The surface covered by this antibody Fv took in parts of two helices, a short stretch of strand and the loop near the C-terminus of its target, the UPF0235 protein G4O13_00445 from Chloroflexota.

Target sequence: MSQKKATIQVHVQPGARSNELSWLEDGILRVKVTAPPRKGRANQALVALMAEVLGVPKSAVQIIRGTTGRRKLLAIQGLDSGELKKRLSVVEAGK

Starting Fv: VH: QVQLKQSGPGLVQPSQSLSITCTVSGFSLTSYVDHWVRQSPGKGLEWLGVIWSSGLISYNTPFTSRLSINKDNSKSQVFFKMNSLQSNDTAIYYCARQDDDSKGVFDYWGQGTLVTVSA VL: DILLTQSPVILSVSPGERVSFSCRASQSIDNDLHWYQQRTNGSPRLLIKYASTLQSGIPSRFSGSGSGTDFTLSINSVESEDIADYYCQQSDSGPLTFGAGTKLELK

The predicted pose of the binder on its target:
């Protein structure tokens, strides 16, 4: 059976005072994490936060591009793009 | 026995800050999501923001610049602070728990904290 | 923001009558519509989640129906303890929003 899949572009800010999500322009999601920017810690925190907000297991969230950079492309298994957008709609616009 | 108990009522002068502590029992803040909602004569029930079990925070857009939500999991406390209050911020402020396995459904509410901002 | 319009503003009924509360959404929200009761001096109490699912501990005289934009809460035989305000709330899209409420009173 085909599984639903969606992608989202994120910008990760490690070492922040708090974990936060906000929208940037052009559909880029800014993700602040308290985790430091080393040894995959920020990537692990990003995956955990996205899984919680989206209501999917951590294994459903994969970084498919930009593993070492702050701009990343995530693939989300089990959701289509409409479902992804709805589940993130509680996130405020960033400025 | 799920309970959310809020700190007492307040009379607030214009431009001052509001602080409310929501102390929870019967569940863990590491497992449940906590929301804040206020109720006023002018705007009715208004969703203010959320703090997820991970500590992730999101605010309703009009309140972003003056609202701060934090928690201490070990004390079972959620802290709500709103700055720069004006008379139209007079309301009953509630903390509410999100129902397990739901999104945005509030199964238990605190008793409410009446906040009056003097004219 | 999704606007929820509740009607009527006030319902006046006699004990034992059937009553229905209407909630209309400004766009389709599938079944992401929830109902709360609030008695005088009380906090909101969850009655119905996802349009039609009765919350545990809520009397079976309460029921909900609808999907998309039109939703109904019903009490099939009103009791005096049901005097309260009733609110619908959507969780389809942020920000989460509530209707303005319908007051139930007894004649």
């Amino acid at each position: 059976m085909s599984q639903k899949k969606a992608t989202i572009q994120v910008h990760v800010q490690p070492g922040a005072r708090s974990n936060e999500l906000s929208w940037l322009e052009d559909g880029i999601l800014r993700v602040k994490v308290t985790a430091p920017p080393r040894k995959g810690r920020a990537n692990q925190a990003l995956v955990a936060l996205m899984a919680e907000v989206l209501g999917v297991p951590k294994s459903a969230v994969q970084i498919i591009r930009g593993t070492t950079g702050r701009r990343k492309l995530l693939a989300i298994q089990g959701l289509d793009s409409g479902e992804l957008k709805k589940r993130l709609s509680v996130v405020e616009a960033g400025k | 026995q799920v309970q959310l108990k809020q700190s007492g009522p307040g009379l607030v002068q214009p431009s001052q800050s509001l602080s409310i502590t929501c102390t929870v029992s019967g569940f863990s803040l590491t497992s449940y999501v906590d929301h804040w909602v206020r109720q006023s004569p002018g705007k009715g029930l208004e969703w203010l923001g959320v703090i997820w079990s991970s500590g992730l925070i999101s605010y309703n857009t009009p309140f972003t610049s003056r609202l701060s939500i934090n928690k201490d999991n070990s004390k079972s406390q959620v802290f709500f602070k709103m700055n720069s209050l004006q008379s139209n911020d007079t309301a009953i402020y509630y903390c509410a728990r999100q129902d397990d396995d739901s999104k945005g459904v509030f199964d238990y509410w605190g008793q409410g904290t009446l906040v009056t901002v003097s004219a | 923001d999704i606007l929820l319009t509740q009607s009527p503003v006030i319902l006046s009924v006699s004990p034992g009558e059937r009553v229905s509360f209407s909630c209309r959404a400004s766009q389709s929200i599938d079944n992401d519509l929830h109902w709360y009761q609030q008695r005088t001096n009380g906090s909101p109490r969850l009655l119905i989640k996802y349009a039609s699912t009765l919350q545990s501990g809520i009397p079976s005289r309460f029921s909900g129906s609808g999907s998309g934009t039109d939703f109904t809460l019903s009490i099939n035989s009103v009791e005096s303890e049901d005097i309260a305000d009733y609110y619908c709330q959507q969780s389809d899209s942020g920000p989460l929003t509530f209707g303005a409420g319908t007051k139930l009173e007894l004649k």

Numbering is sequential along each chain. Binder residues are marked VH or VL, and unmarked residues belong to the target. All structures and shifts in binding described here were computed, not measured.

At the start, CDR-H2 made most of the contacts. VH W52 lay against E52, V53 and V90, VH S53 and VH S54 hydrogen-bonded to E52, and VH L56 covered N19, E20 and L21. VL D30 and VL D92 formed salt bridges with K86. Each mutant was built on the baseline, the best design up to that point, and compared with it.

Swapping in VH K103P gave a stronger predicted binder. The CDR-H3 lysine had made no lasting contact, whereas the proline rested against R87. Removing a positive charge near K86 and R87 may have helped, as may stiffening the loop. VH H35 reached V90 and VH I57 engaged E20 and L21, although the VL salt bridges to K86 and the hydrogen bond from VL G94 to S89 were lost. This mutant became the baseline.

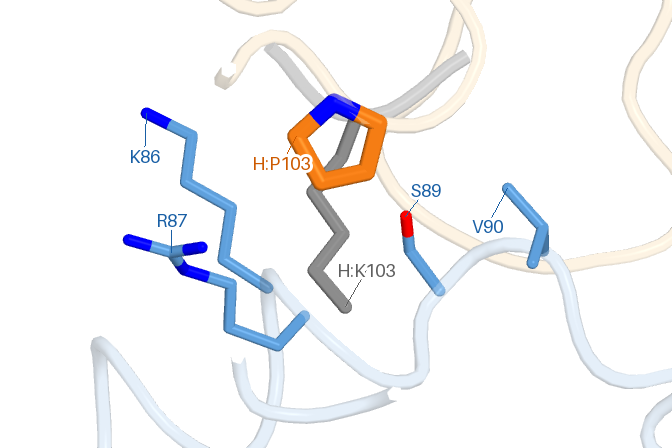
VH K103P is shown near K86, R87, S89 and V90, with the old side chain gray, the new one orange and target residues blue. The close-ups each come from a single predicted structure, whose polar contacts are dashed; only those that persist from model to model count as bonds in the text.

By the model's reckoning, VH S53P bound far more strongly, and it too was carried forward. The serine had hydrogen-bonded to E52 through both backbone and side chain, while the proline only grazed it. Elsewhere, VH W47 met V90 and VL D30 regained its salt bridge to K86. The local contacts did not explain so large a gain. Proline restricts the backbone, and may have held CDR-H2 in a shape suited to the site.

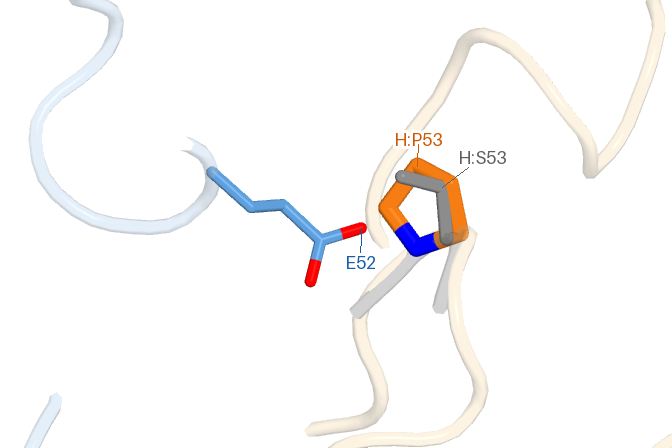
VH S53P is shown beside E52.

The pair VH D34M+G104Y raised predicted affinity. Where the glycine had merely brushed V90, the tyrosine lay against R87 and V90 and hydrogen-bonded to the R87 backbone. VH position 34 made no steady contact before or after. The pose shifted, bringing VH P53 against E52 and adding hydrogen bonds from VH S58 to V90 and VH Y59 to E92, while VH H35 and VH I57 lost contacts. The ring offered the more visible explanation, but neither change was tested alone. Both entered the baseline.

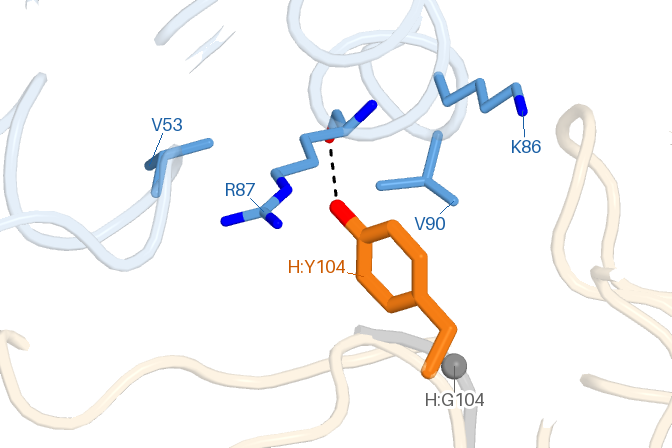
VH G104Y is shown among V53, K86, R87 and V90.

VL G94D pushed predicted binding sharply downward. In the baseline, this CDR-L3 glycine once again hydrogen-bonded to S89 through its backbone. The mutant could not be placed on the target with confidence, so its contacts were unknown. A close backbone approach may leave little room for a side chain, and glycine also permits turns that other residues adopt poorly.

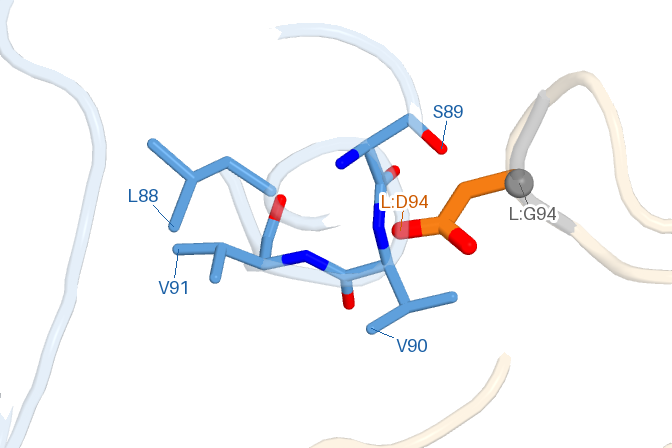
VL G94D is overlaid on the earlier pose, near L88, S89, V90 and V91.

VH S54H appeared to hurt binding in the model. The serine had held E52 through both its hydroxyl and its backbone. Histidine still hydrogen-bonded to the glutamate and leaned against it, but the backbone bond was gone. The larger ring probably kept the loop from settling around the carboxylate.

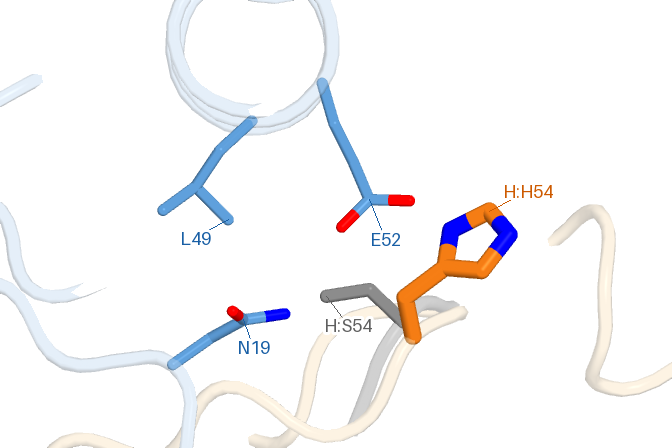
VH S54H is shown with N19, L49 and E52.

With VL D92F+G94N, the Fv ended up a far weaker predicted binder. No reliable pose emerged. The changes removed an aspartate paired with K86 and again put a side chain on the glycine next to S89. Their effects could not be separated, although the earlier result at VL position 94 made that change a plausible cause.

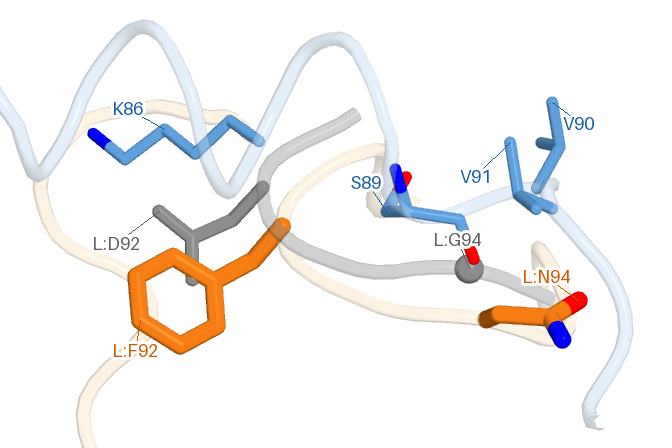
VL D92F+G94N is shown near K86, S89, V90 and V91.

The model judged VH P53R a weaker binder than the baseline. Arginine might seem a natural partner for E52, but it formed no salt bridge, and a backbone hydrogen bond replaced the proline's close contact. The hydrogen bond to E92 also passed from VH Y59 to VH T64. The result was consistent with the proline's value lying in loop shape.

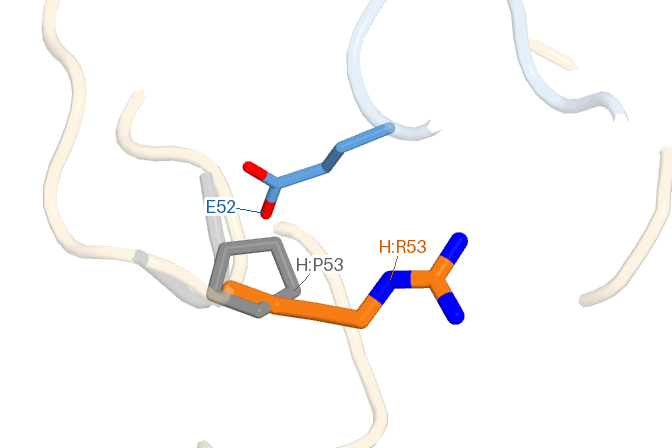
VH P53R is shown next to E52.

The combination VH L56F+Y104D severely compromised predicted affinity, and the complex could not be modelled with confidence. The leucine had fitted against N19, E20, L21 and L49, where a rigid phenyl ring may have been too bulky. Aspartate, though opposite in charge to R87, could hardly replace the tyrosine's nonpolar cover over V90. Either change might have been responsible.

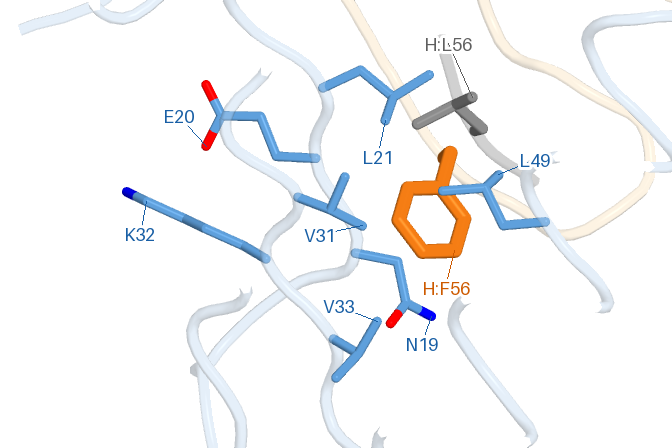
VH L56F is shown among N19, E20, L21, V33 and L49.

VH P53I drove computed binding steeply downward. Like arginine, isoleucine gave up the proline's contact with E52 for a backbone hydrogen bond, and no other contact changed. A nonpolar side chain was thus no substitute, which again suggested that the ring's hold on the backbone mattered.

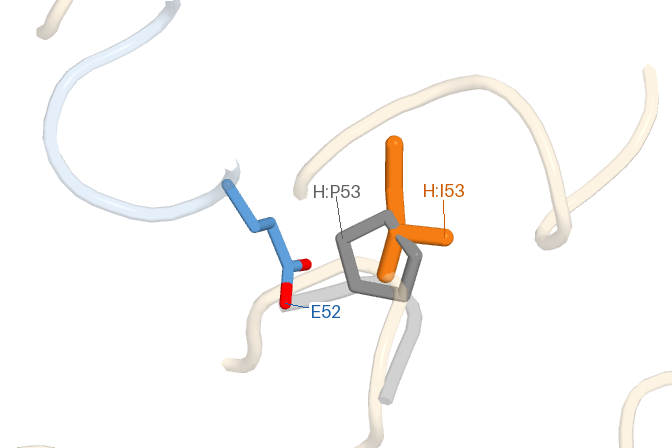
VH P53I is shown alongside E52.

VL S93G looked neutral for binding in the calculation. Serine and glycine alike only skimmed S89, so the hydroxyl seemed to contribute little. VH T64 gained a hydrogen bond to E92 without evident benefit, and the baseline kept its serine.

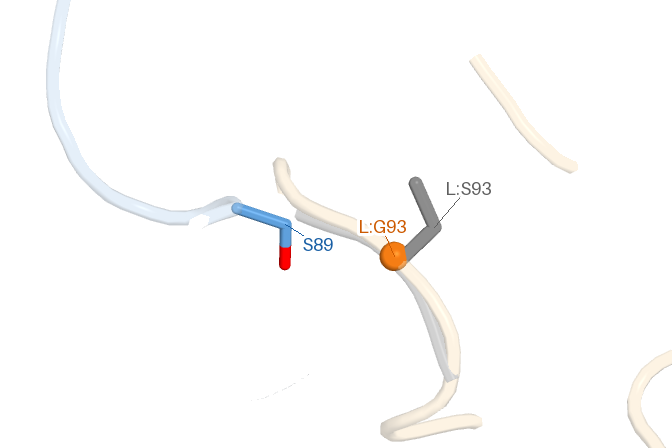
VL S93G is shown near S89.

Introducing VH S54I left the Fv a weaker predicted binder. Isoleucine kept the backbone hydrogen bond to E52 and added contact with L49 and E52, but it had no hydroxyl to offer the carboxylate. Nearby, VH L56 lost touch with N19 and L49. Taken with the histidine mutant, this suggested a position suited to a small hydrogen-bond donor.

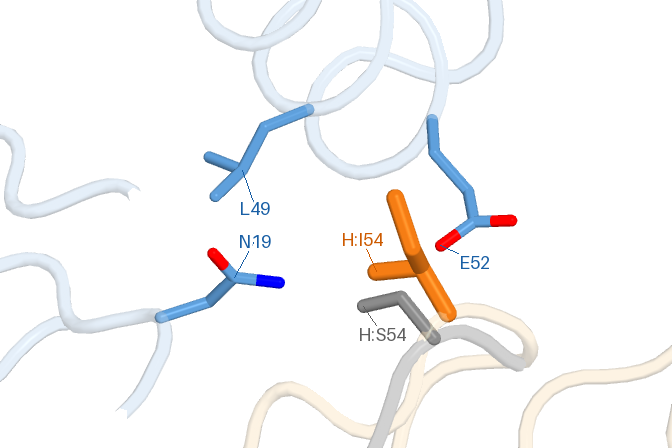
VH S54I is shown with N19, L49 and E52.

By the model's estimate, VL S93A was about as good a binder as the baseline. Alanine made the same marginal contact with S89 as serine, and the bond from VH T64 to E92 reappeared. The position apparently accepted small residues interchangeably, and the change was not retained.

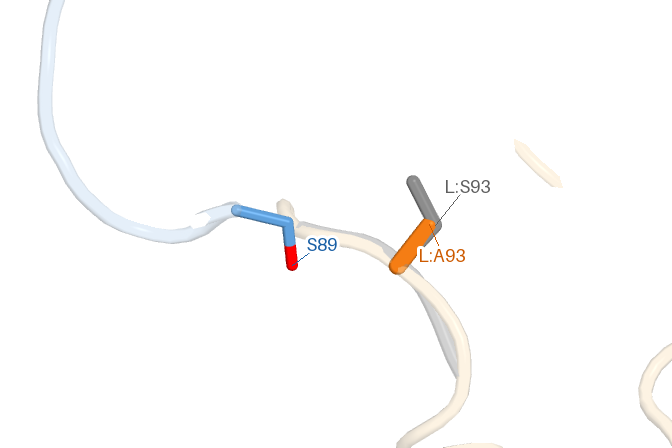
VL S93A is shown beside S89.

The VH Y104F change spared predicted affinity. Phenylalanine lost the hydrogen bond to the R87 backbone but still lay against R87 and V90, while VH T64 again reached E92. The ring, which can cover both a valine and the aliphatic stem of an arginine, therefore seemed more important than the hydroxyl. With no gain, tyrosine stayed.

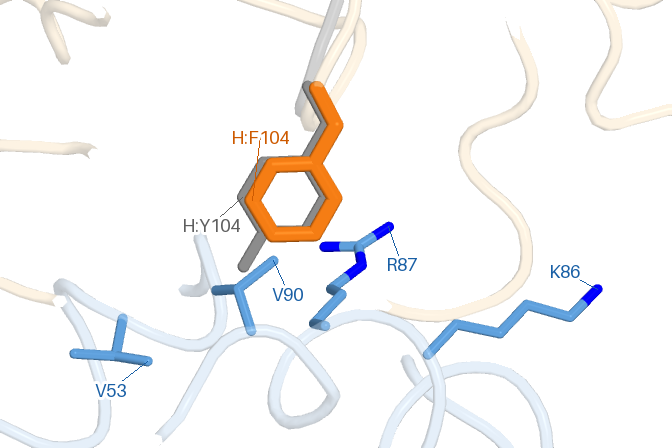
VH Y104F is shown among V53, K86, R87 and V90.

VH I57V plus VL D92N moved predicted binding little in either direction. Neither residue at VH position 57 made steady contact. The asparagine gave up the salt bridge to K86 and only brushed K86 and S89. Unless the changes offset each other, that bridge was dispensable, perhaps because VL D30 and VL D32 also paired with the lysine. The baseline was unchanged.

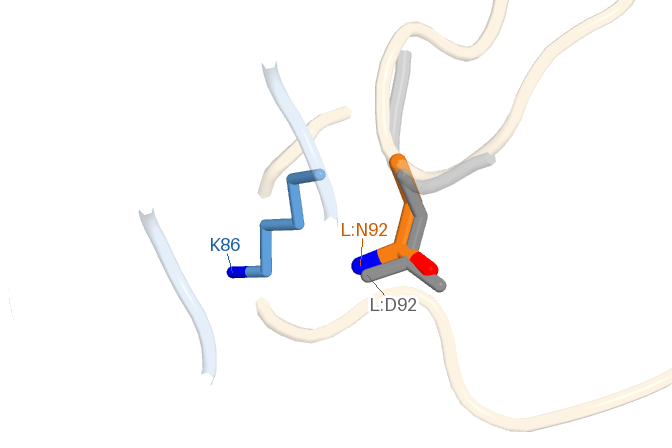
VL D92N is shown near K86.

VH Y104N plus VL G94A appeared to hurt binding badly in the model. Asparagine lost the tyrosine's contacts with R87 and scarcely reached V90. Alanine preserved the backbone bond to S89 and pressed against S89 and V90, but VL L96 lost its contact with the valine. Poorer cover over V90 was a likely cost, though it could not be assigned to one change.

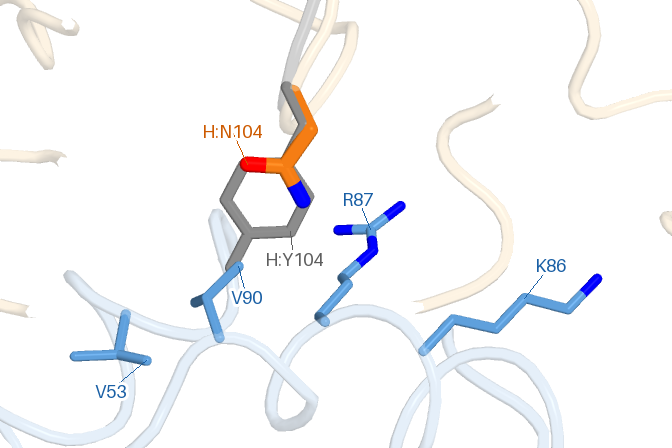
VH Y104N is shown with V53, K86, R87 and V90.

Swapping in VH P53A plus VL D92I produced a much weaker predicted binder. Alanine, like the other replacements for proline, made a backbone hydrogen bond to E52. Isoleucine still touched K86 but could not form a salt bridge, and added contacts from VL D32 and VH T64 did not compensate. Earlier mutants made the lost proline the likelier cause, without clearing the isoleucine.

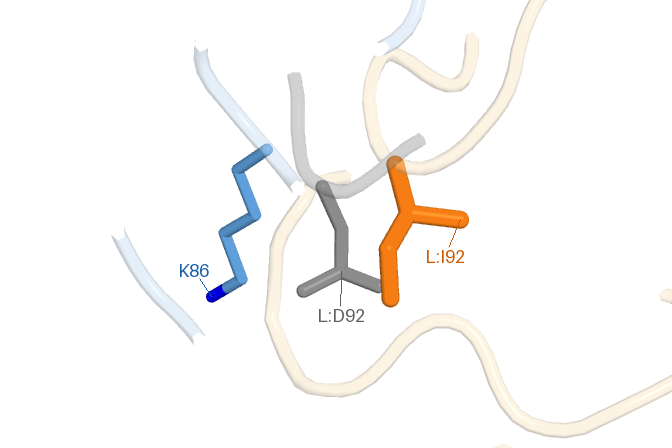
VL D92I is shown next to K86.

The model rated VH W52Y a weaker binder than the baseline. Tyrosine remained against E52 and V53 but no longer reached V90. The broader indole of tryptophan was probably needed to span the helix and the C-terminal loop together.

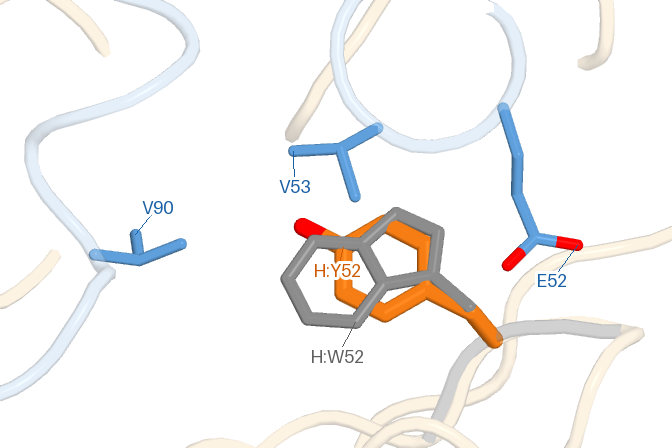
VH W52Y is shown with E52, V53 and V90.

The combination VH Y104W plus VL G94S greatly reduced predicted affinity and yielded no trustworthy pose. Tryptophan may have been too large for the tyrosine's place against R87 and V90. However, every mutant that replaced the VL glycine beside S89 had fared very poorly, so the serine could equally have been responsible.

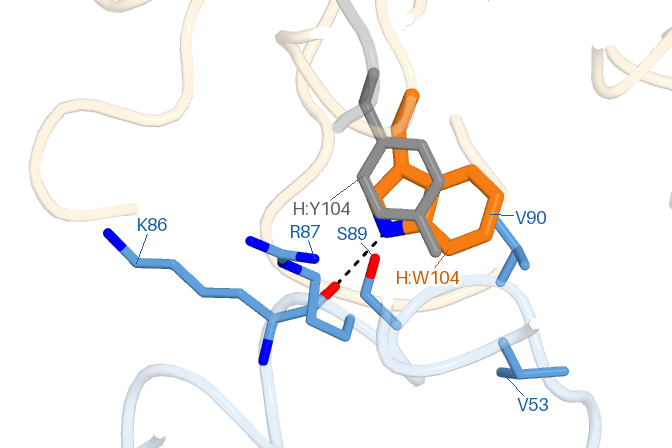
VH Y104W is shown among V53, K86, R87, S89 and V90.

The best design overall was VH D34M+S53P+K103P+G104Y, with VL unchanged. It had a confidently modelled interface and was predicted to bind far better than the starting Fv.

Final Fv: VH: QVQLKQSGPGLVQPSQSLSITCTVSGFSLTSYVMHWVRQSPGKGLEWLGVIWPSGLISYNTPFTSRLSINKDNSKSQVFFKMNSLQSNDTAIYYCARQDDDSPYVFDYWGQGTLVTVSA VL: DILLTQSPVILSVSPGERVSFSCRASQSIDNDLHWYQQRTNGSPRLLIKYASTLQSGIPSRFSGSGSGTDFTLSINSVESEDIADYYCQQSDSGPLTFGAGTKLELK

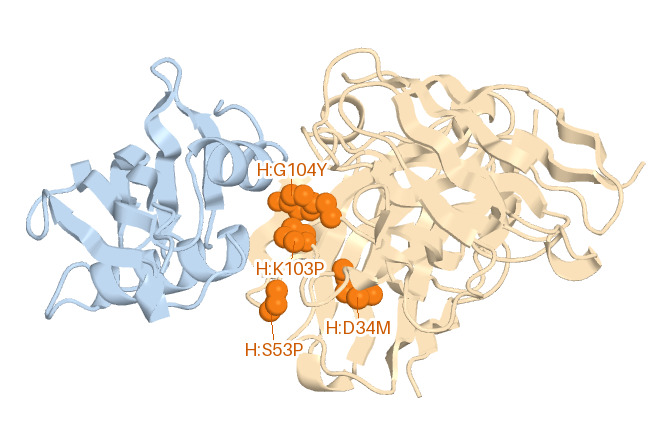
The final complex is shown with the target pale blue, the binder pale orange and side chains that differ from the start as orange spheres.

On this target, the predictions favored nonpolar cover around V90, supplied by VH W47, VH W52, VL L96 and a tyrosine or phenylalanine at VH position 104. That ring also lay against R87, as did the proline preferred to lysine at VH position 103. At E52 they favored proline at VH position 53 followed by a small donor, serine, at 54. VH L56 covered the patch from N19 to L21, and VL aspartates met K86, although the charge at VL position 92 seemed expendable. Beside S89, glycine was favored at VL position 94, while 93 tolerated any of the small residues tried.

The predictions argued against replacing VH P53, enlarging VH S54, shrinking VH W52 or adding a side chain at VL G94. Small polar residues or tryptophan at VH position 104, phenylalanine at VH position 56 and bulky nonpolar residues at VL position 92 were also suspect, though each was tested only alongside another change.